Biochemist: How does a nanobody grip a largely helical surface where greasy side chains lie among acids and amides? It has to cover the first kind without leaving the second short of hydrogen bonds. The target is a helicase associated domain-containing protein from Sphaerotilaceae, possibly just one domain of it.

Target sequence: MTNYLRLLAYSKEHGHALVPRGFVAPDGFKLGIWTAEQRRRRQYHDDQEVAALEALPGWLWDARERRKARQ

Starting nanobody: QVQLVESGGGLVQAGGSLRLSCAASGNISDVNVVGWYRQTPGSQRELVATILEDRDDPAGNTNYVDSVKGRFTISGDNAKNTVYLQMSSLKPEDTAVYYCNLLNFPYSGSSGDSYWGQGTQVTVSS

The predicted pose of the binder on its target:
């Protein structure tokens, strides 16, 4: 969770946490790759880490659910 | 560094209400995540509700597990460093020890520092 505050900053700016895989934060950090890794590793997070991610605006464990939310 | 004290538990009839408090003291960061968890004997602690606290953006994002949606409300009072769980329409299956957890993010590279209270008992009689 070492990049949670970067992800929070993204989420506040964009209104969602669906960081494009190619996205690079202003400081050069590859936030898109890191965020995708957190989704892929859901079962390796403890309950507090899961809770923190789910509290981000627009967090989805399956990015494909974004298409459903638009409908 | 951070201490949490839960209060407000007790014995209540089914359909009743309780308000739990999680009072935090110490070095609480501008960004922190508070979760209410509950545990019955022989089971693992389970998440109930979460609030993201951000003192630069006090919009307060909340999340709930399905079994409590519409019945429980999590809220924060920044002036008191206290997070509440308002429980309504209580059921016998809500009987548990309730714990608050604070996940503190004091700096950019922090993975989160976790703190737990000692818990408060909620008993819902039929």
């Amino acid at each position: 969770m070492t990049n949670y505050l970067r992800l929070l900053a993204y989420s506040k700016e964009h209104g969602h946490a669906l960081v494009p895989r190619g996205f690079v934060a202003p400081d050069g950090f590859k936030l898109g790759i890191w965020t995708a890794e957190q989704r892929r590793r859901r079962q390796y997070h403890d309950d507090q880490e899961v809770a923190a991610l789910e509290a981000l605006p627009g967090w989805l464990w399956d990015a494909r659910e974004r298409r459903k939310a638009r409908q | 560094q951070v201490q949490l004290v839960e209060s407000g538990g007790g014995l209540v009839q089914a359909g009743g209400s309780l308000r739990l408090s999680c009072a935090a003291s110490g070095n609480i960061s501008d960004v922190n995540v508070v979760g209410w968890y509950r545990q019955t004997p022989g089971s693992q602690r389970e998440l109930v509700a979460t609030i993201l606290e951000d003192r630069d953006d006090p919009a307060g994002n909340t999340n709930y597990v399905d079994s409590v949606k519409g019945r429980f409300t999590i809220s924060g009072d920044n002036a008191k460093n206290t997070v509440y769980l308002q429980m309504s329409s209580l059921k016998p299956e809500d009987t548990a020890v309730y714990y608050c957890n604070l996940l503190n993010f004091p700096y950019s590279g922090s993975s989160g520092d976790s703190y737990w209270g000692q818990g408060t008992q909620v008993t819902v009689s039929s």

Structural biologist: All the structures here are models, so every effect on binding is a prediction, with nothing measured. Numbering runs sequentially along each chain, without an antibody scheme. At the start, the binder's Val31, Val33 and Phe105 cover a hydrophobic patch formed by the target's Tyr4, Leu5, Leu8 and Ala52. Its Leu103 and Trp116 lie against target Gln48, and its Asp54 forms a salt bridge with target Lys12.

Biochemist: Each round makes replacements in the binder and is compared with the best design so far. What comes of phenylalanine 105 to tyrosine with serine 111 to glycine, both in CDR3?

Structural biologist: The pair is computed to be strongly unfavorable. Phe105 rests on target Tyr4 and Leu5, and Ser111 on target Met1, but the variant has no reliable pose. An added hydroxyl or a looser loop could be responsible.

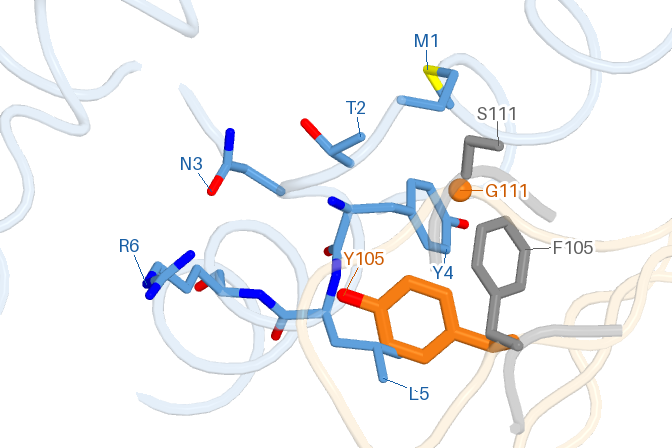
Tyr105 and Gly111 are overlaid on the earlier pose near target Met1, Tyr4 and Leu5, with old side chains gray, new ones orange and target residues blue. Each close-up shows one of several predicted models, with close polar atoms joined by dashes; the discussion ignores those that don't recur across predictions.

Biochemist: And phenylalanine 105 to leucine with serine 108 to valine?

Structural biologist: This too is computed to be very unfavorable. Leucine keeps position 105 hydrophobic but gives up the flat ring, while Ser108 only grazes target Leu5. With no dependable pose, I cannot separate their effects.

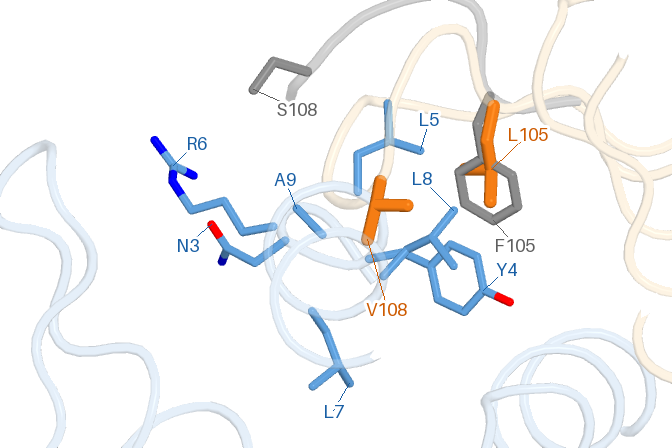
Leu105 and Val108 are overlaid on the earlier pose near target Tyr4 and Leu5.

Biochemist: What about threonine 50 to valine in CDR2, with leucine 103 to glutamate in CDR3?

Structural biologist: Together they are computed to be highly unfavorable. Thr50 sits against target Ala51 and Leu103 against target Gln48, and the variant's placement is uncertain. A new carboxylate near the target's acidic Asp46, Asp47 and Glu49 might be repelled.

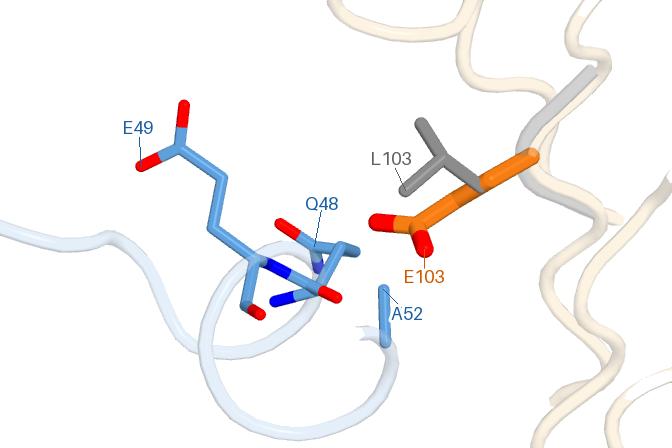
Glu103 is overlaid on the earlier pose beside target Gln48, Glu49 and Ala52.

Biochemist: Suppose phenylalanine 105 to leucine comes with serine 111 to glutamine?

Structural biologist: The computed effect is sharply unfavorable. Both the ring on target Tyr4 and Leu5 and the small side chain on target Met1 are replaced, and no trustworthy pose shows what takes over.

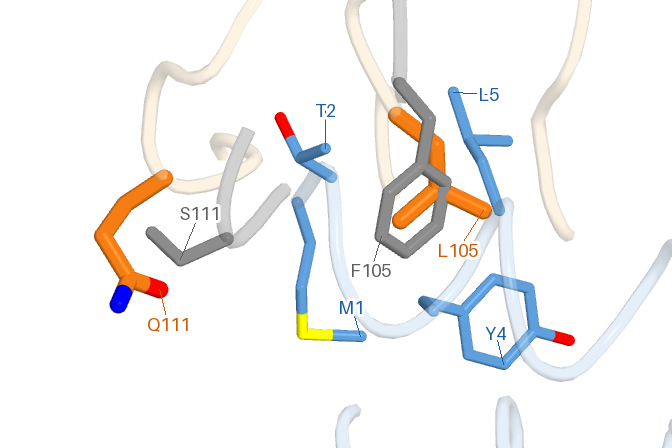
Leu105 and Gln111 are shown with target Met1, Tyr4 and Leu5.

Biochemist: How does aspartate 54 to serine, in CDR2, fare with phenylalanine 105 to glutamate?

Structural biologist: That combination is computed to be strongly unfavorable, and its pose is unresolved. It removes the charge paired with target Lys12 and puts a charge where the ring meets the hydrophobic patch. Either could be costly.

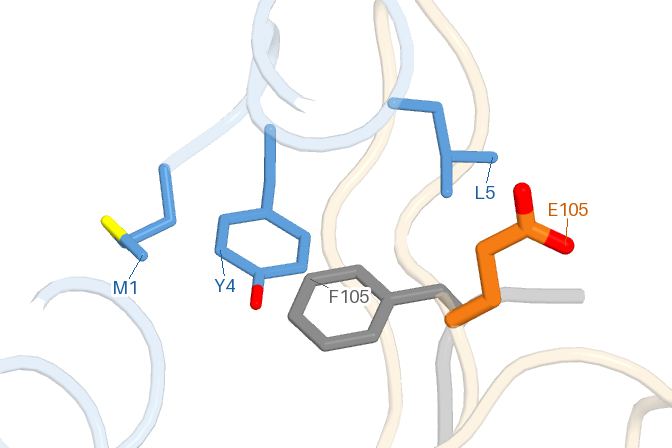
Glu105 is overlaid on the earlier pose near target Met1, Tyr4 and Leu5.

Biochemist: And phenylalanine 105 to isoleucine with serine 108 to aspartate?

Structural biologist: These are computed to be markedly unfavorable. A branched side chain replaces the ring on target Tyr4 and Leu5, and an acid replaces the serine skimming Leu5. The modelling gives no firm pose to explain the loss.

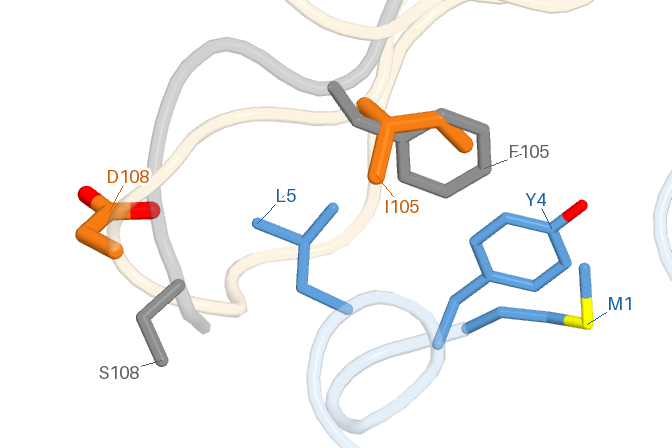
Ile105 and Asp108 are shown with target Met1, Tyr4 and Leu5.

Biochemist: What happens with leucine 52 to asparagine in CDR2, plus serine 110 to threonine in CDR3?

Structural biologist: The result is computed to be very unfavorable, with no convincing pose. Leu52 lies on target Ala55, whose methyl group offers an amide no hydrogen bond. Ser110 merely brushes target Met1 and Thr2, so I suspect position 52, without proof.

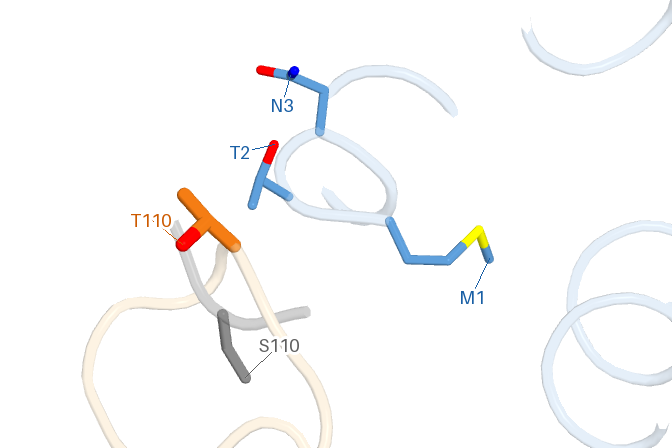
Thr110 is overlaid on the earlier pose beside target Met1, Thr2 and Asn3.

Biochemist: Take threonine 50 to tyrosine with phenylalanine 105 to leucine.

Structural biologist: That is computed to be heavily unfavorable. A large ring might not fit where Thr50 meets target Ala51, but the ring on target Tyr4 and Leu5 goes too. The variant cannot be placed reliably, so the starting nanobody remains the best design so far.

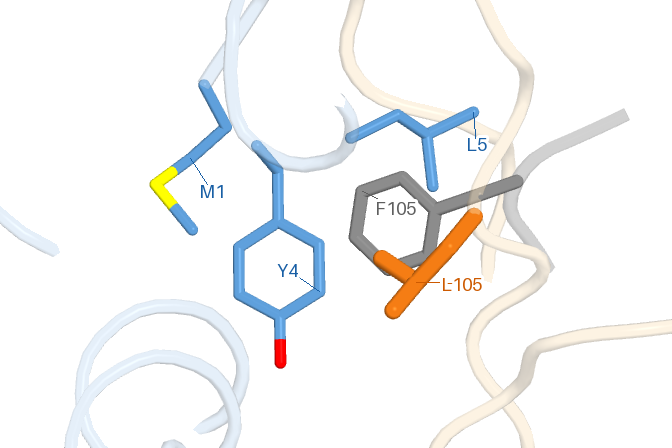
Leu105 is overlaid on the earlier pose near target Met1, Tyr4 and Leu5.

Biochemist: What of aspartate 57 to serine in CDR2, with serine 114 to asparagine in CDR3?

Structural biologist: This pair is computed to be favorable, and both replacements carry forward. Position 57 only grazes target Lys12, before and after. Ser114 hardly reaches target Gln48, whereas the longer Asn114 settles against it, and the binder's framework Tyr37 gains packing and a hydrogen bond there. Enclosing Gln48 more fully may be the benefit, though neither replacement is tested alone.

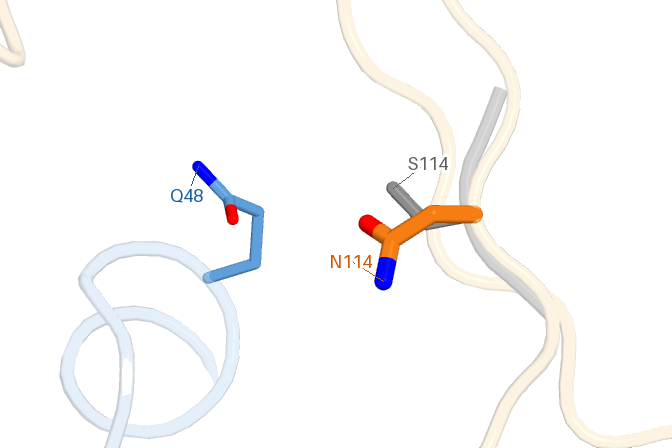
Asn114, replacing serine, is shown with target Gln48.

Biochemist: From there, phenylalanine 105 to histidine with asparagine 114 to histidine?

Structural biologist: The round is computed to be favorable, and both histidines enter the best design so far. His114 keeps the packing on target Gln48 and adds a hydrogen bond to target Asp46, a natural partner for an imidazole NH. His105 gives up phenylalanine's hold on target Tyr4 and Leu5 and has no lasting contact.

The pose also shifts. The binder's Val31 now reaches Tyr4, and its Val33 lies against Gln48 with a backbone hydrogen bond. Contacts from binder Asn61 to target Pro57, Asn63 to the Glu54 backbone and Ser111 to Met1 disappear. The new seating may outweigh those losses.

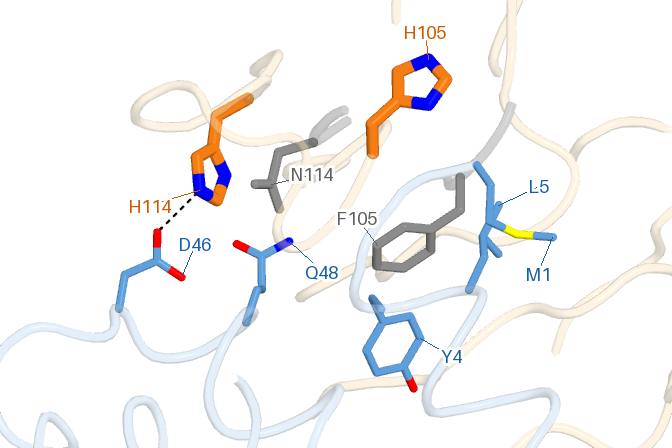
His105 and His114 are shown with target Tyr4, Leu5, Asp46 and Gln48.

Biochemist: Then how about histidine 105 to tyrosine with serine 110 to threonine?

Structural biologist: They are computed to be strongly unfavorable. Unlike histidine, Tyr105 lies on target Tyr4, Leu5 and Ala52, while Thr110 newly brushes target Thr2 and Asn3. But the binder moves. Its Tyr107 picks up target Met1, Val31 and Leu52 leave Tyr4, and Val33 stops packing on Gln48. Local gains seem to come at the neighbors' expense.

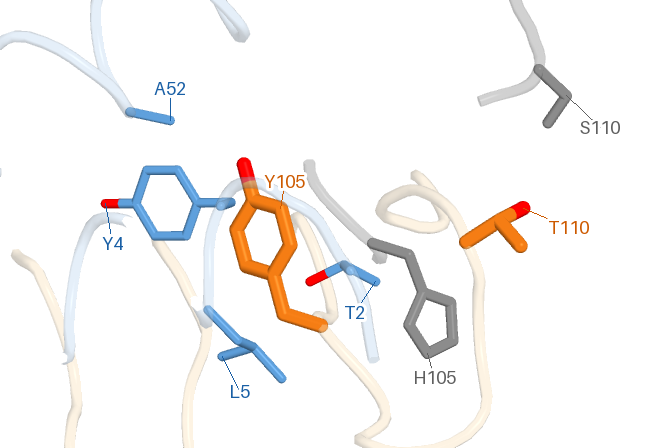
Tyr105 and Thr110 are shown with target Thr2, Tyr4, Leu5 and Ala52.

Biochemist: And histidine 105 to tyrosine with aspartate 113 to tyrosine, also in CDR3?

Structural biologist: Again the computed change is very unfavorable. Position 113 holds no persistent contact in either form. Tyr105 covers the same patch and the pose shifts, moving binder Val33 from target Gln48 to Tyr4 and breaking its backbone hydrogen bond. Since Tyr105 is common to both rounds, I infer that it disturbs this seating.

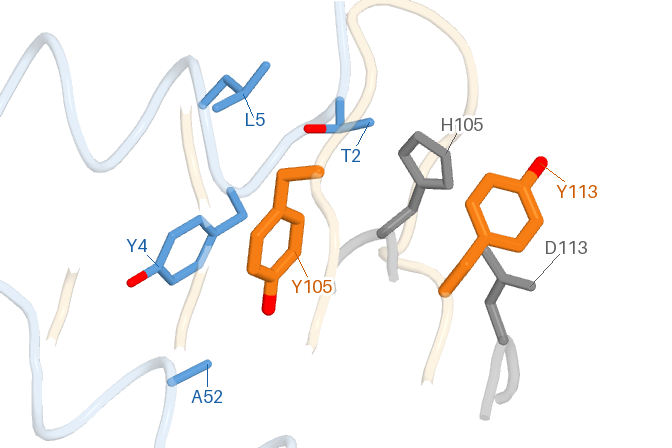
Tyr105 and Tyr113 are shown with target Tyr4, Leu5 and Ala52.

Biochemist: What follows from glycine 109 to arginine in CDR3, with histidine 114 to asparagine?

Structural biologist: This is computed to be unfavorable. Neither residue at 109 engages the target consistently. Asn114 lacks histidine's hydrogen bond to target Asp46 and only skims Gln48. Binder Val33 also lets go of Gln48, although Trp116 gains contact with it.

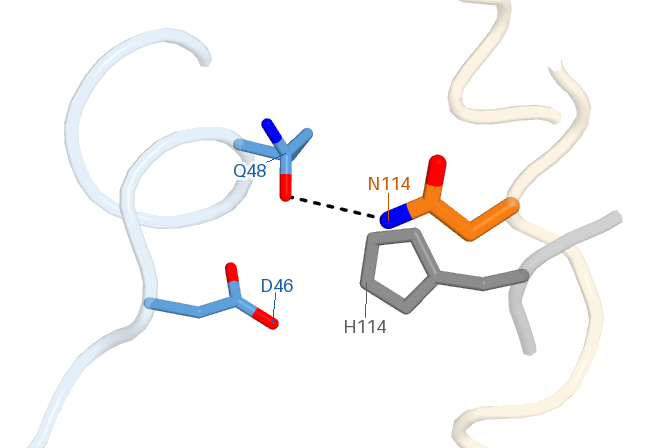
Asn114, replacing histidine, is shown with target Asp46 and Gln48.

Biochemist: And glycine 109 to arginine with glutamate 53 to isoleucine, in CDR2?

Structural biologist: The pair is computed to be about neutral and is not kept. Neither position has a stable target contact before or after. Arg109 thus appears tolerated, which points to the removal of His114 as the previous round's problem, unless Ile53 is masking a cost.

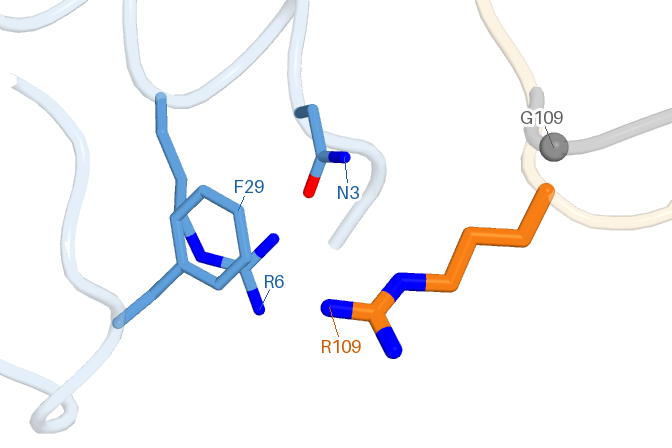
Arg109 is shown with target Asn3, Arg6 and Phe29.

Biochemist: Consider leucine 103 to methionine with tyrosine 107 to isoleucine, both in CDR3.

Structural biologist: That is computed to be highly unfavorable. Met103 preserves leucine's contacts with target Gln48 and Glu49. Tyr107 nestles among target Tyr4, Trp34, His45, Glu49 and Leu53, and hydrogen-bonds to the Glu49 backbone. Isoleucine keeps much of that packing and adds Ala52, but loses His45 and the hydrogen bond. Binder Val33 also releases Gln48. Hydrophobic bulk alone is probably insufficient at 107.

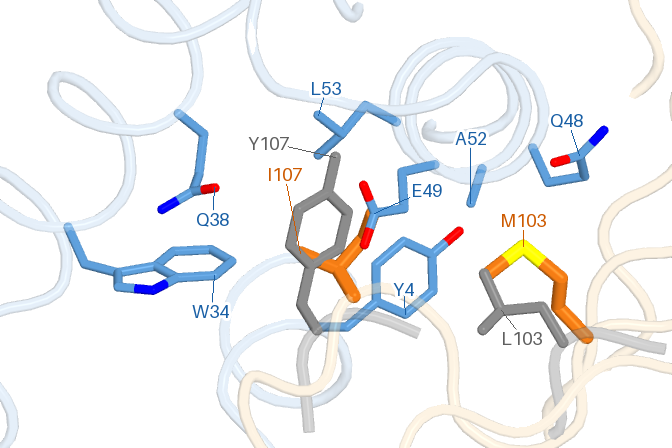
Met103 and Ile107 are shown with target Tyr4, Trp34, Gln48, Glu49 and Leu53.

Biochemist: What about serine 57 to histidine with tyrosine 107 to aspartate?

Structural biologist: The outcome is computed to be strongly unfavorable, and no credible pose emerges. Ser57 scarcely meets target Lys12, so Asp107 is the likelier cause. It would swap a well-surrounded ring for a short acid among hydrophobic groups and beside target Glu49.

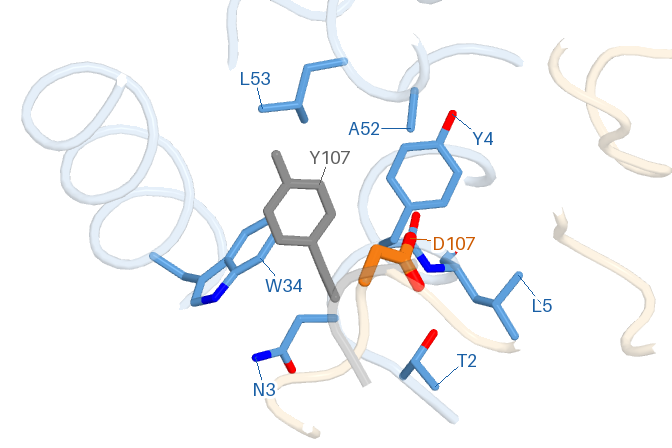
Asp107 is overlaid on the earlier pose near target Tyr4, Trp34, Ala52 and Leu53.

Biochemist: In CDR1, valine 31 to tyrosine with glycine 35 to glutamine?

Structural biologist: These are computed to be severely unfavorable. Val31 fits against target Tyr4, Leu5 and Leu8, and Gly35 just touches target Gln48. Either enlargement could crowd the interface, but there is no secure pose to check.

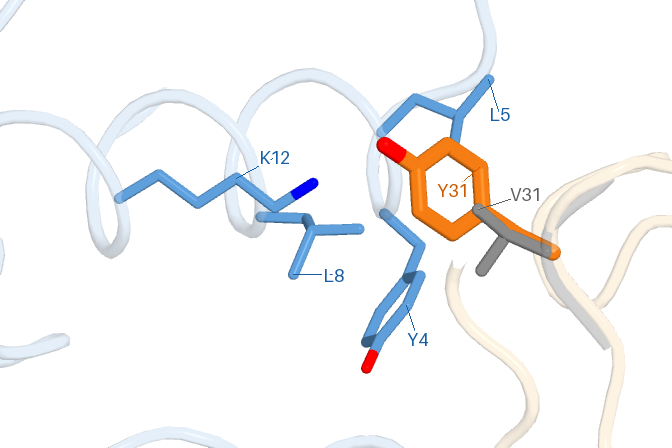
Tyr31 is overlaid on the earlier pose near target Tyr4, Leu5, Leu8 and Lys12.

Biochemist: And serine 57 to glycine with asparagine 101 to phenylalanine, in CDR3?

Structural biologist: The computed effect is very unfavorable. Gly57 loses only a faint touch on target Lys12. Asn101 hydrogen-bonds to target Gln48 through both backbone and side chain, whereas Phe101 merely leans on it, and binder Val33 loses its bond there too. Gln48's amide presumably needs polar partners that a phenyl ring cannot replace.

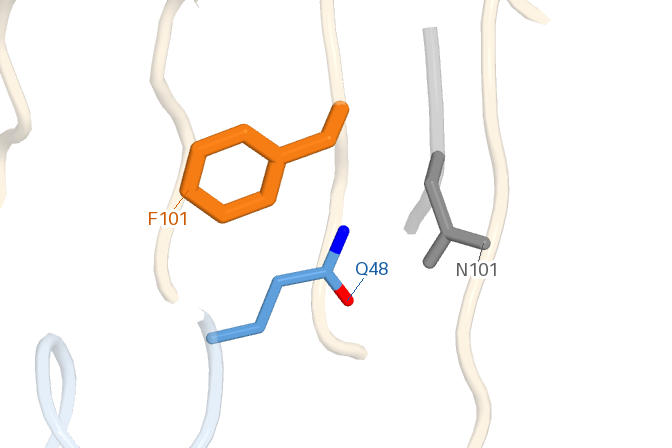
Phe101 is shown with target Gln48.

Biochemist: How does leucine 102 to valine fare with serine 108 to tyrosine, both in CDR3?

Structural biologist: Together they are computed to be strongly unfavorable. Tyr108 turns a glancing contact with target Thr2 into packing, while Val102 loses leucine's light touch on target Gln48. Binder Val33 and Tyr37 both lose hydrogen bonds to Gln48. That may explain the cost, though these contacts do not reveal which replacement triggers it.

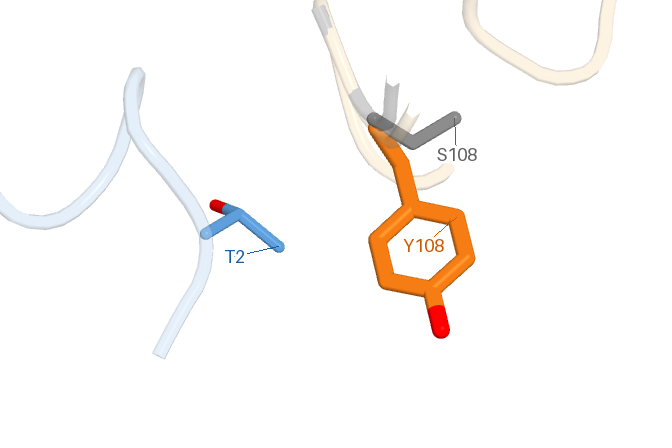
Tyr108 is shown with target Thr2.

Biochemist: Which design comes out best overall?

Structural biologist: The one from round ten, carrying aspartate 57 to serine, phenylalanine 105 to histidine and, by way of asparagine, serine 114 to histidine. It is computed to be far more favorable than the start, though its modelled interface is only moderately certain.

Final nanobody: QVQLVESGGGLVQAGGSLRLSCAASGNISDVNVVGWYRQTPGSQRELVATILEDRDSPAGNTNYVDSVKGRFTISGDNAKNTVYLQMSSLKPEDTAVYYCNLLNHPYSGSSGDHYWGQGTQVTVSS

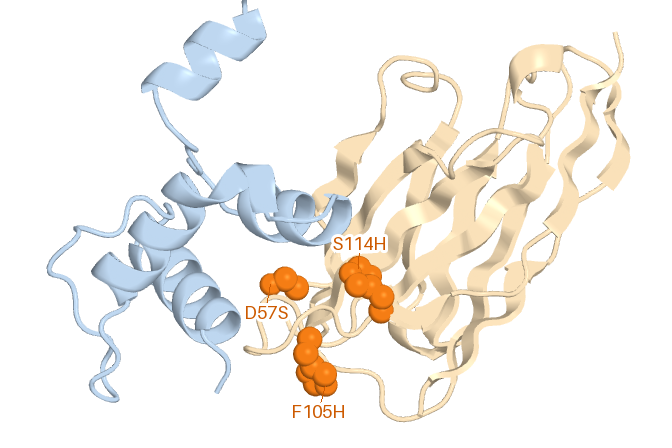
The whole final complex shows the target in pale blue and the binder in pale orange, with side chains that differ from the start as orange spheres.

Biochemist: So what does this target want from a binder?

Structural biologist: The predictions favor surrounding target Gln48 with hydrogen bonds from the binder's Asn101, Tyr37 and Val33 backbone, with Leu103 alongside and His114 reaching target Asp46. They favor tyrosine at binder position 107, offering both a ring near target Tyr4 and Trp34 and a bond to the Glu49 backbone. Compact side chains at binder Val31, Thr50, Leu52 and Pro106 cover the target's hydrophobic helix faces, while binder Asp54 pairs with target Lys12 and Asn61 bonds to the Ala55 backbone.

They disfavor designs with acids at binder positions 103, 105 or 107, added bulk at 31, 35 or 50, or tyrosine at 105. Because the replacements come in pairs, these individual preferences are inferences. Above all, the predictions argue against gaining packing elsewhere at the price of the contacts around target Gln48.